Student: The target is a SpoOB alpha-helical domain-containing protein from Clostridium: MNNLGDFINLIRKQRHDFMNDIQIIYGYIQTNKIDKACTYINKISEINEAISEIYNLGDNNFALCIESNIRKLIRNDVKFDIDIEIEFFNFNIFEKSYDKKCTLVNNIFNELENNGTECVYIYIFHDDLGQSLLISDDEGMLDEINWMENWNKEKIDIVDLELYTCYYDNSKAYRINFIKN

The starting binder is a nanobody, numbered sequentially along its chain: QVQLVESGGGSVQAGGSLRLSCAASGKTFRIRHYGWFRQAPGKEREGVAALSVSTGYAYYADSVKGRFTVSLDNAKNTVYLQMNSLKPEDTALYYCAASRYYGYLGLEPSDYSYWGQGTQVTVSA

Folding the sequences together gives this model.
Amino acid sequence: MNNLGDFINLIRKQRHDFMNDIQIIYGYIQTNKIDKACTYINKISEINEAISEIYNLGDNNFALCIESNIRKLIRNDVKFDIDIEIEFFNFNIFEKSYDKKCTLVNNIFNELENNGTECVYIYIFHDDLGQSLLISDDEGMLDEINWMENWNKEKIDIVDLELYTCYYDNSKAYRINFIKN
Amino acid sequence: QVQLVESGGGSVQAGGSLRLSCAASGKTFRIRHYGWFRQAPGKEREGVAALSVSTGYAYYADSVKGRFTVSLDNAKNTVYLQMNSLKPEDTALYYCAASRYYGYLGLEPSDYSYWGQGTQVTVSA
């Protein structure tokens, strides 16, 4: 996953997305649809600012993993929302075992997308269980963290993460709790 | 939960000005865009103006461009619609709306999750 070939493929994908964005903006300008060009530029700006906030949390490997999944949502026209209620991660949890941890995150996003989810909610927060990532297909699942006894603790082969799942009224939520090692 | 309450509506002569306010409360940190919409009697609800919280970019319907200005006081969680050079066709019930979704700035009602109850604007000839 972290070999030179994989990194080069990521850069090429990013370049293709950039060139596509430029062509769309140019097309709007050439057809005298200036308001649509500006709205499209605003879209790009908002997404990149959201991505910057994730990198500002101080774990570049975590941020890279989340960014790649957000950009996949964008390419598939899936709406997303990100709430960040912490300033910094206490430690760089994704530095160790990046491949396993990012595969877990990727599988969660893929599961939601395969179910035809129209919007993905991403919540980065802290409570009595520690700093955590929540990913859900329903905004209402954010409140369910107040009732963790209703969540299932999943068995995973990653010693410094805990995975909890909650299924309620056709909604799904996944909580990854970060454990200091 | 976000709650929106509009105020500032009223009656004014054509050519006059009004400023609408929309106070947002609750989990306002989740708002990415504010929108102003209006509905005249017997007509469908139409978008008037939208504002991106993060970029400050504002988007306007052609019918109000140059006359209306949307702005945000982030410290007060209050969005404003300054309406100048008002025309009788601007008469409508005006709604404040809010959206949580990144990259969906615009005037489509279906992209907005939260709505106020509306404030009436009446413009006399």

Where do they meet?

Tutor: The site is largely acidic. It spans a helical stretch of the target from D35 to A50, strand residues K79 to D83, C119 and Y121, and a helical patch around E139. The structures and the binding changes alike come from computational predictions, not measurements.

Student: In the binder's CDR3, the backbone of G103 hydrogen-bonds to target E46. What does G103→D do?

Tutor: Predicted affinity decreases. The hydrogen bond disappears, and the aspartate only grazes target K43 and E46. This spot probably needs glycine's compactness, and a negative charge beside E46 may add to the cost.

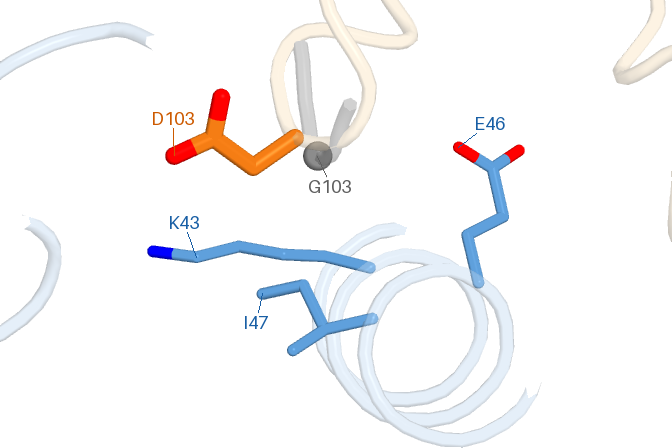
G103→D near target K43, E46 and I47, with the old residue gray, the new one orange and the target's residues blue. Here and below, any dashes link polar atoms that lie close in one sampled model; a bond that most other predictions lack is treated as absent in the text.

Student: Binder Y57, in CDR2, rests against target C38. How about Y57→F?

Tutor: The score is about level, so we keep the starting design. Phenylalanine still meets C38 and also reaches target T39, suggesting that the hydroxyl is dispensable.

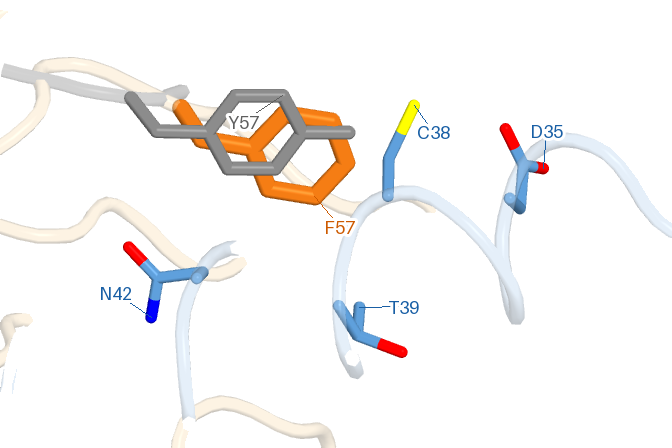
Y57→F with target D35, C38, T39 and N42.

Student: Binder Y101, in CDR3, lies against target K79, C119 and Y121, and hydrogen-bonds to Y121. And Y101→F?

Tutor: That mutant is superior by the score and becomes the working design. The ring gives up the hydrogen bond but keeps those neighbors and adds target F80 and D81. A fully nonpolar ring may settle better into this strand surface.

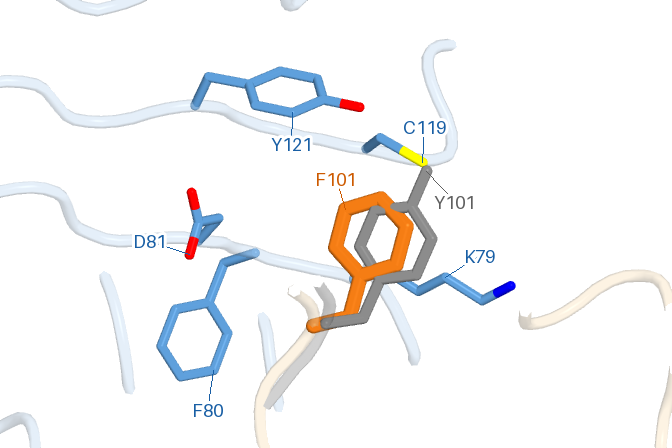
Y101→F with target K79, F80, D81, C119 and Y121.

Student: In CDR1, binder H33 touches target E46 and hydrogen-bonds to it. What happens with H33→Y?

Tutor: It is expected to reduce affinity. Tyrosine keeps both interactions, but its surroundings shift. Binder S54 trades target E49 for E46, S52 loses a hydrogen bond to target N42, and G103 loses its bond to E46. The larger ring seems to disturb the network.

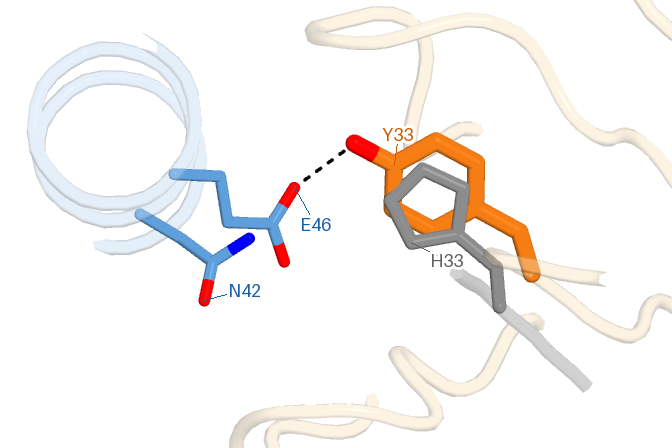
H33→Y with target N42 and E46.

Student: Binder L105, in CDR3, sits against target N42. What about L105→H?

Tutor: Predicted affinity falls sharply. Histidine only skims target T39, N42 and K43, while binder H33, Y59 and Y104 each lose a contact. A flat, polar ring may fit poorly where leucine helps seat the loop.

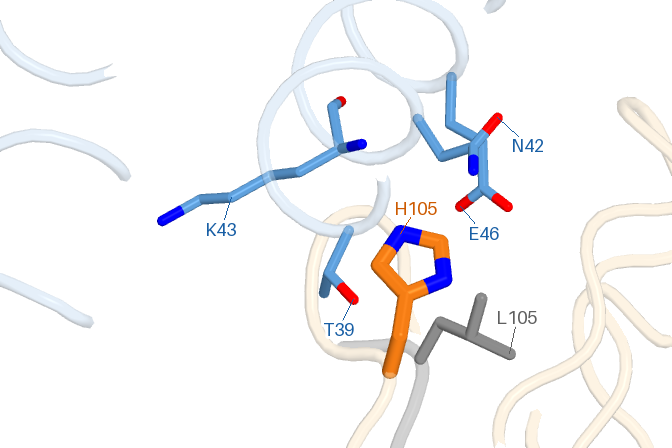
L105→H with target T39, N42, K43 and E46.

Student: Binder R30, in CDR1, leans on target D83 and forms salt bridges with D83 and E85. How does R30→Q fare?

Tutor: Predicted affinity is essentially unchanged, and R30 stays. Glutamine makes just a hydrogen bond to D83. Those salt bridges apparently add little, perhaps because water competes for the charges.

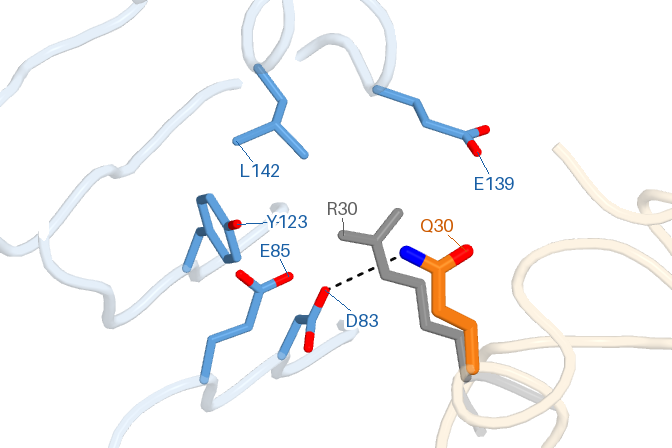
R30→Q with target D83, E85, Y123, E139 and L142.

Student: Binder Y102, in CDR3, spans target E46, A50, F80, D81 and I82, with a backbone-to-backbone hydrogen bond to F80. And Y102→W?

Tutor: The score scarcely moves, so tyrosine remains. Tryptophan preserves the backbone bond and exchanges I82 for target E49. There seems to be room for either ring between helix and strand.

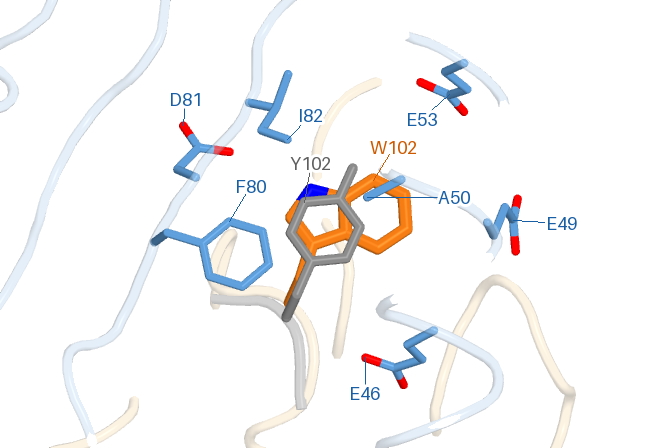
Y102→W with target E46, E49, A50, E53, F80, D81 and I82.

Student: Binder R32, in CDR1, starts out paired with target D81, but in the working design it only brushes E46. What does R32→E do?

Tutor: It is expected to enhance affinity, and it joins F101 in the working design. Glutamate lies against E46 despite their like charges. Binder T55 gains contact with target S45 and E46, and Y102 hydrogen-bonds to the backbone of target I82, while R30 leaves D83 and S52 loses its bond to N42. The benefit may come from that resettling; the glutamate's own contacts don't explain it.

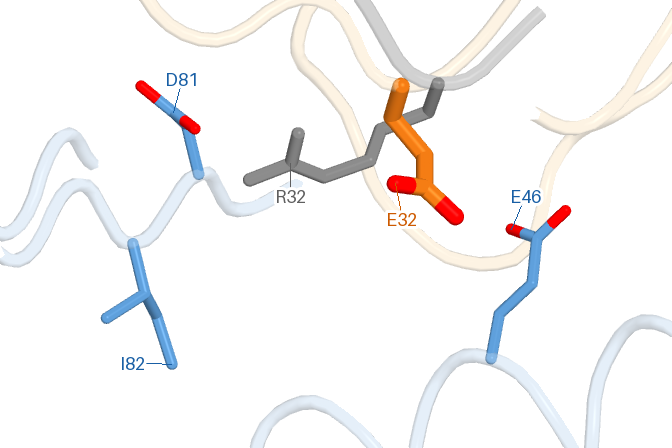
R32→E with target E46, D81 and I82.

Student: Back to binder G103 and its backbone bond to target E46. How about G103→S?

Tutor: This mutant is inferior by the score. Serine loses the bond and makes only glancing contact with target K43 and E46. Several binder tyrosines pick up target T39, but Y104 lets go of D77 and K79, and Y102 loses its bond to I82. Since a neutral residue also costs something, glycine's size or backbone freedom is probably what matters.

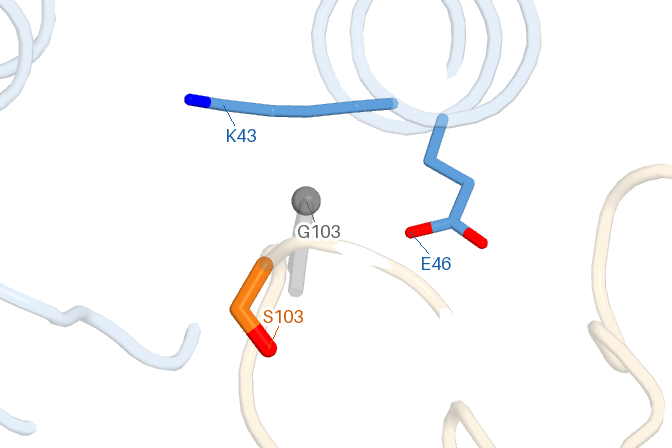
G103→S with target K43 and E46.

Student: Binder Y59, in CDR2, rests on target D35. What about Y59→N?

Tutor: Predicted affinity holds about steady, and the swap is not kept. Asparagine leaves D35 and hardly reaches target T39, so the ring's contact appears to contribute little.

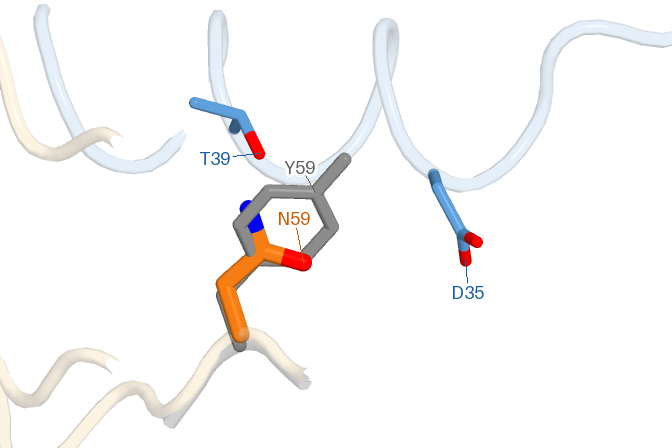
Y59→N with target D35 and T39.

Student: Binder S52, in CDR2, hydrogen-bonds to target E46. What happens with S52→Y?

Tutor: It is far inferior by the score. The model finds no reliable binding arrangement, so there are no new contacts to read. A bulky ring plausibly cannot fit where serine approaches the helix.

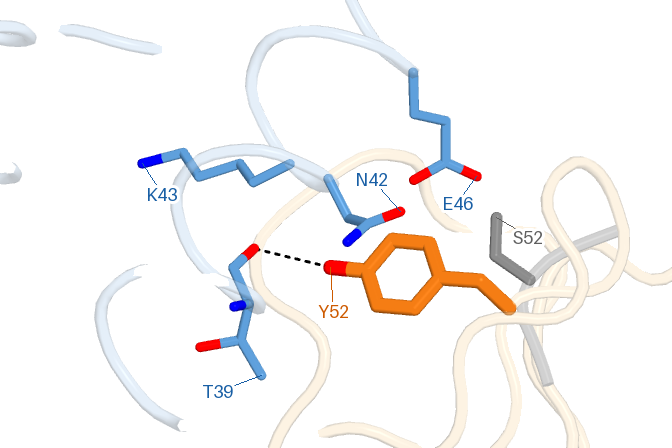
S52→Y with target T39, N42, K43 and E46.

Student: Binder F101 nestles among target K79, F80, D81, C119 and Y121. And F101→P?

Tutor: Predicted affinity drops steeply, and the complex cannot be placed with confidence. Proline removes the aromatic surface and constrains the backbone next to Y102; either could be responsible.

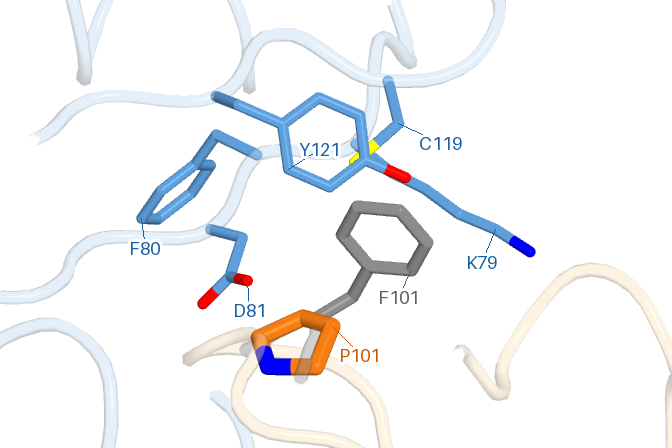
F101→P with target K79, F80, D81, C119 and Y121.

Student: What if binder S52, with its hydrogen bond to target E46, undergoes S52→R?

Tutor: That is expected to reduce affinity greatly, with no dependable docking. Arginine could in principle pair with glutamate, but it probably lacks the space here.

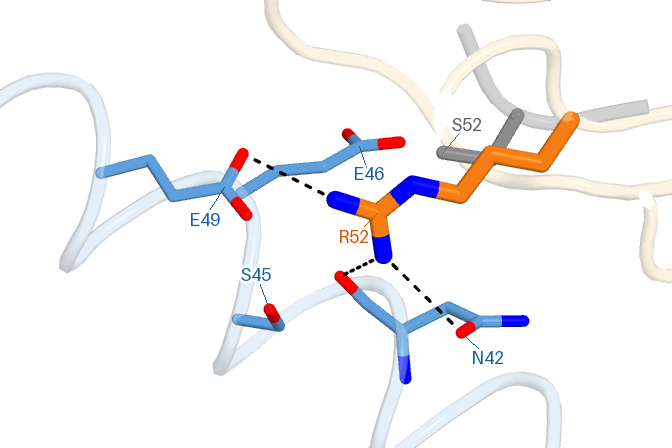
S52→R with target N42, S45, E46 and E49.

Student: Binder Y57 now contacts both C38 and N42 on the target. How does Y57→H fare?

Tutor: Predicted affinity decreases. Histidine touches the same residues, and binder K27 even gains a salt bridge to target D143, so the contacts don't account for the loss. Given the phenylalanine result, a larger, less polar ring may suit this spot.

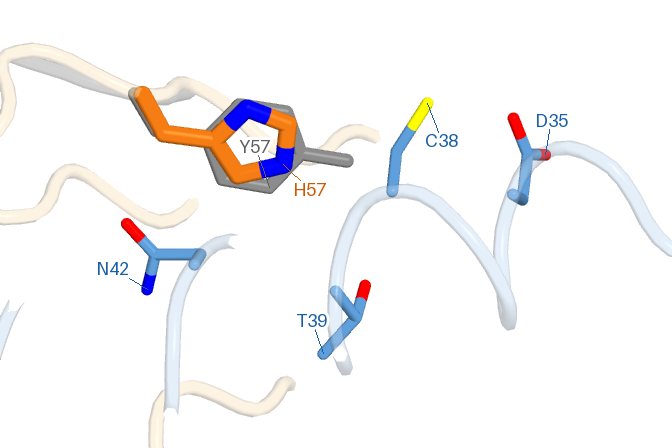
Y57→H with target D35, C38, T39 and N42.

Student: Take binder S52 and its bond to target E46 again. What does S52→N do?

Tutor: The mutant is markedly inferior by the score, and its position on the target is uncertain. Asparagine can form hydrogen bonds and is only modestly larger than serine, which suggests a very tight fit.

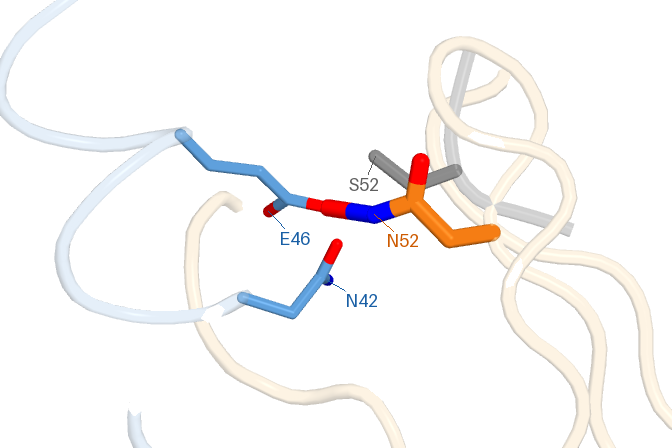
S52→N with target N42 and E46.

Student: And S52→H, replacing that same partner of target E46?

Tutor: Predicted affinity again decreases heavily, without a trustworthy arrangement. Every replacement tried here is larger than serine, so crowding is the simplest inference.

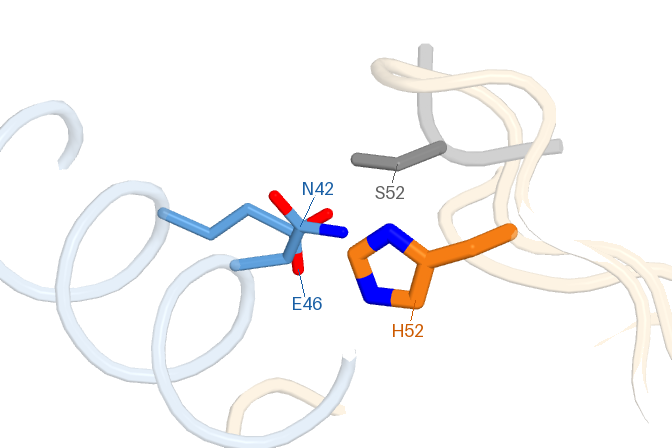
S52→H with target N42 and E46.

Student: Which design comes out best overall?

Tutor: The one carrying Y101→F + R32→E. It is far superior to the start by the score, and its interface is predicted with confidence.

Its sequence is: QVQLVESGGGSVQAGGSLRLSCAASGKTFRIEHYGWFRQAPGKEREGVAALSVSTGYAYYADSVKGRFTVSLDNAKNTVYLQMNSLKPEDTALYYCAASRFYGYLGLEPSDYSYWGQGTQVTVSA

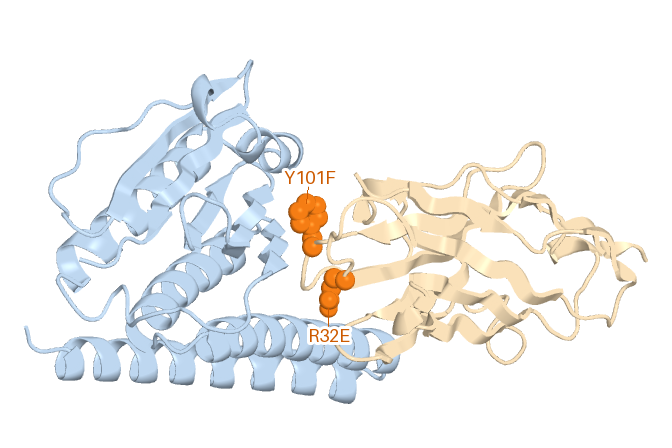
The whole final complex, with the target pale blue, the binder pale orange and the side chains changed from the start as orange spheres.

Student: So what does this target want from a binder?

Tutor: The predictions favor close fit around target E46, which takes hydrogen bonds from binder H33, S52 and the G103 backbone. Keep histidine at 33, the small serine at 52 and glycine at 103, with leucine rather than histidine at 105.

They also favor aromatic rings: phenylalanine at binder 101 against the target's strands, tyrosine or tryptophan at 102, and tyrosine or phenylalanine at 57. Binder R100, Y104 and Y114 add contacts to target D81, K79 and E139, though their importance is untested. Positions 30 and 59 look more forgiving.

Avoid extra bulk near E46 and proline at 101, and don't assume an acidic site always rewards positive charge: at binder 32, the predictions prefer glutamate to arginine.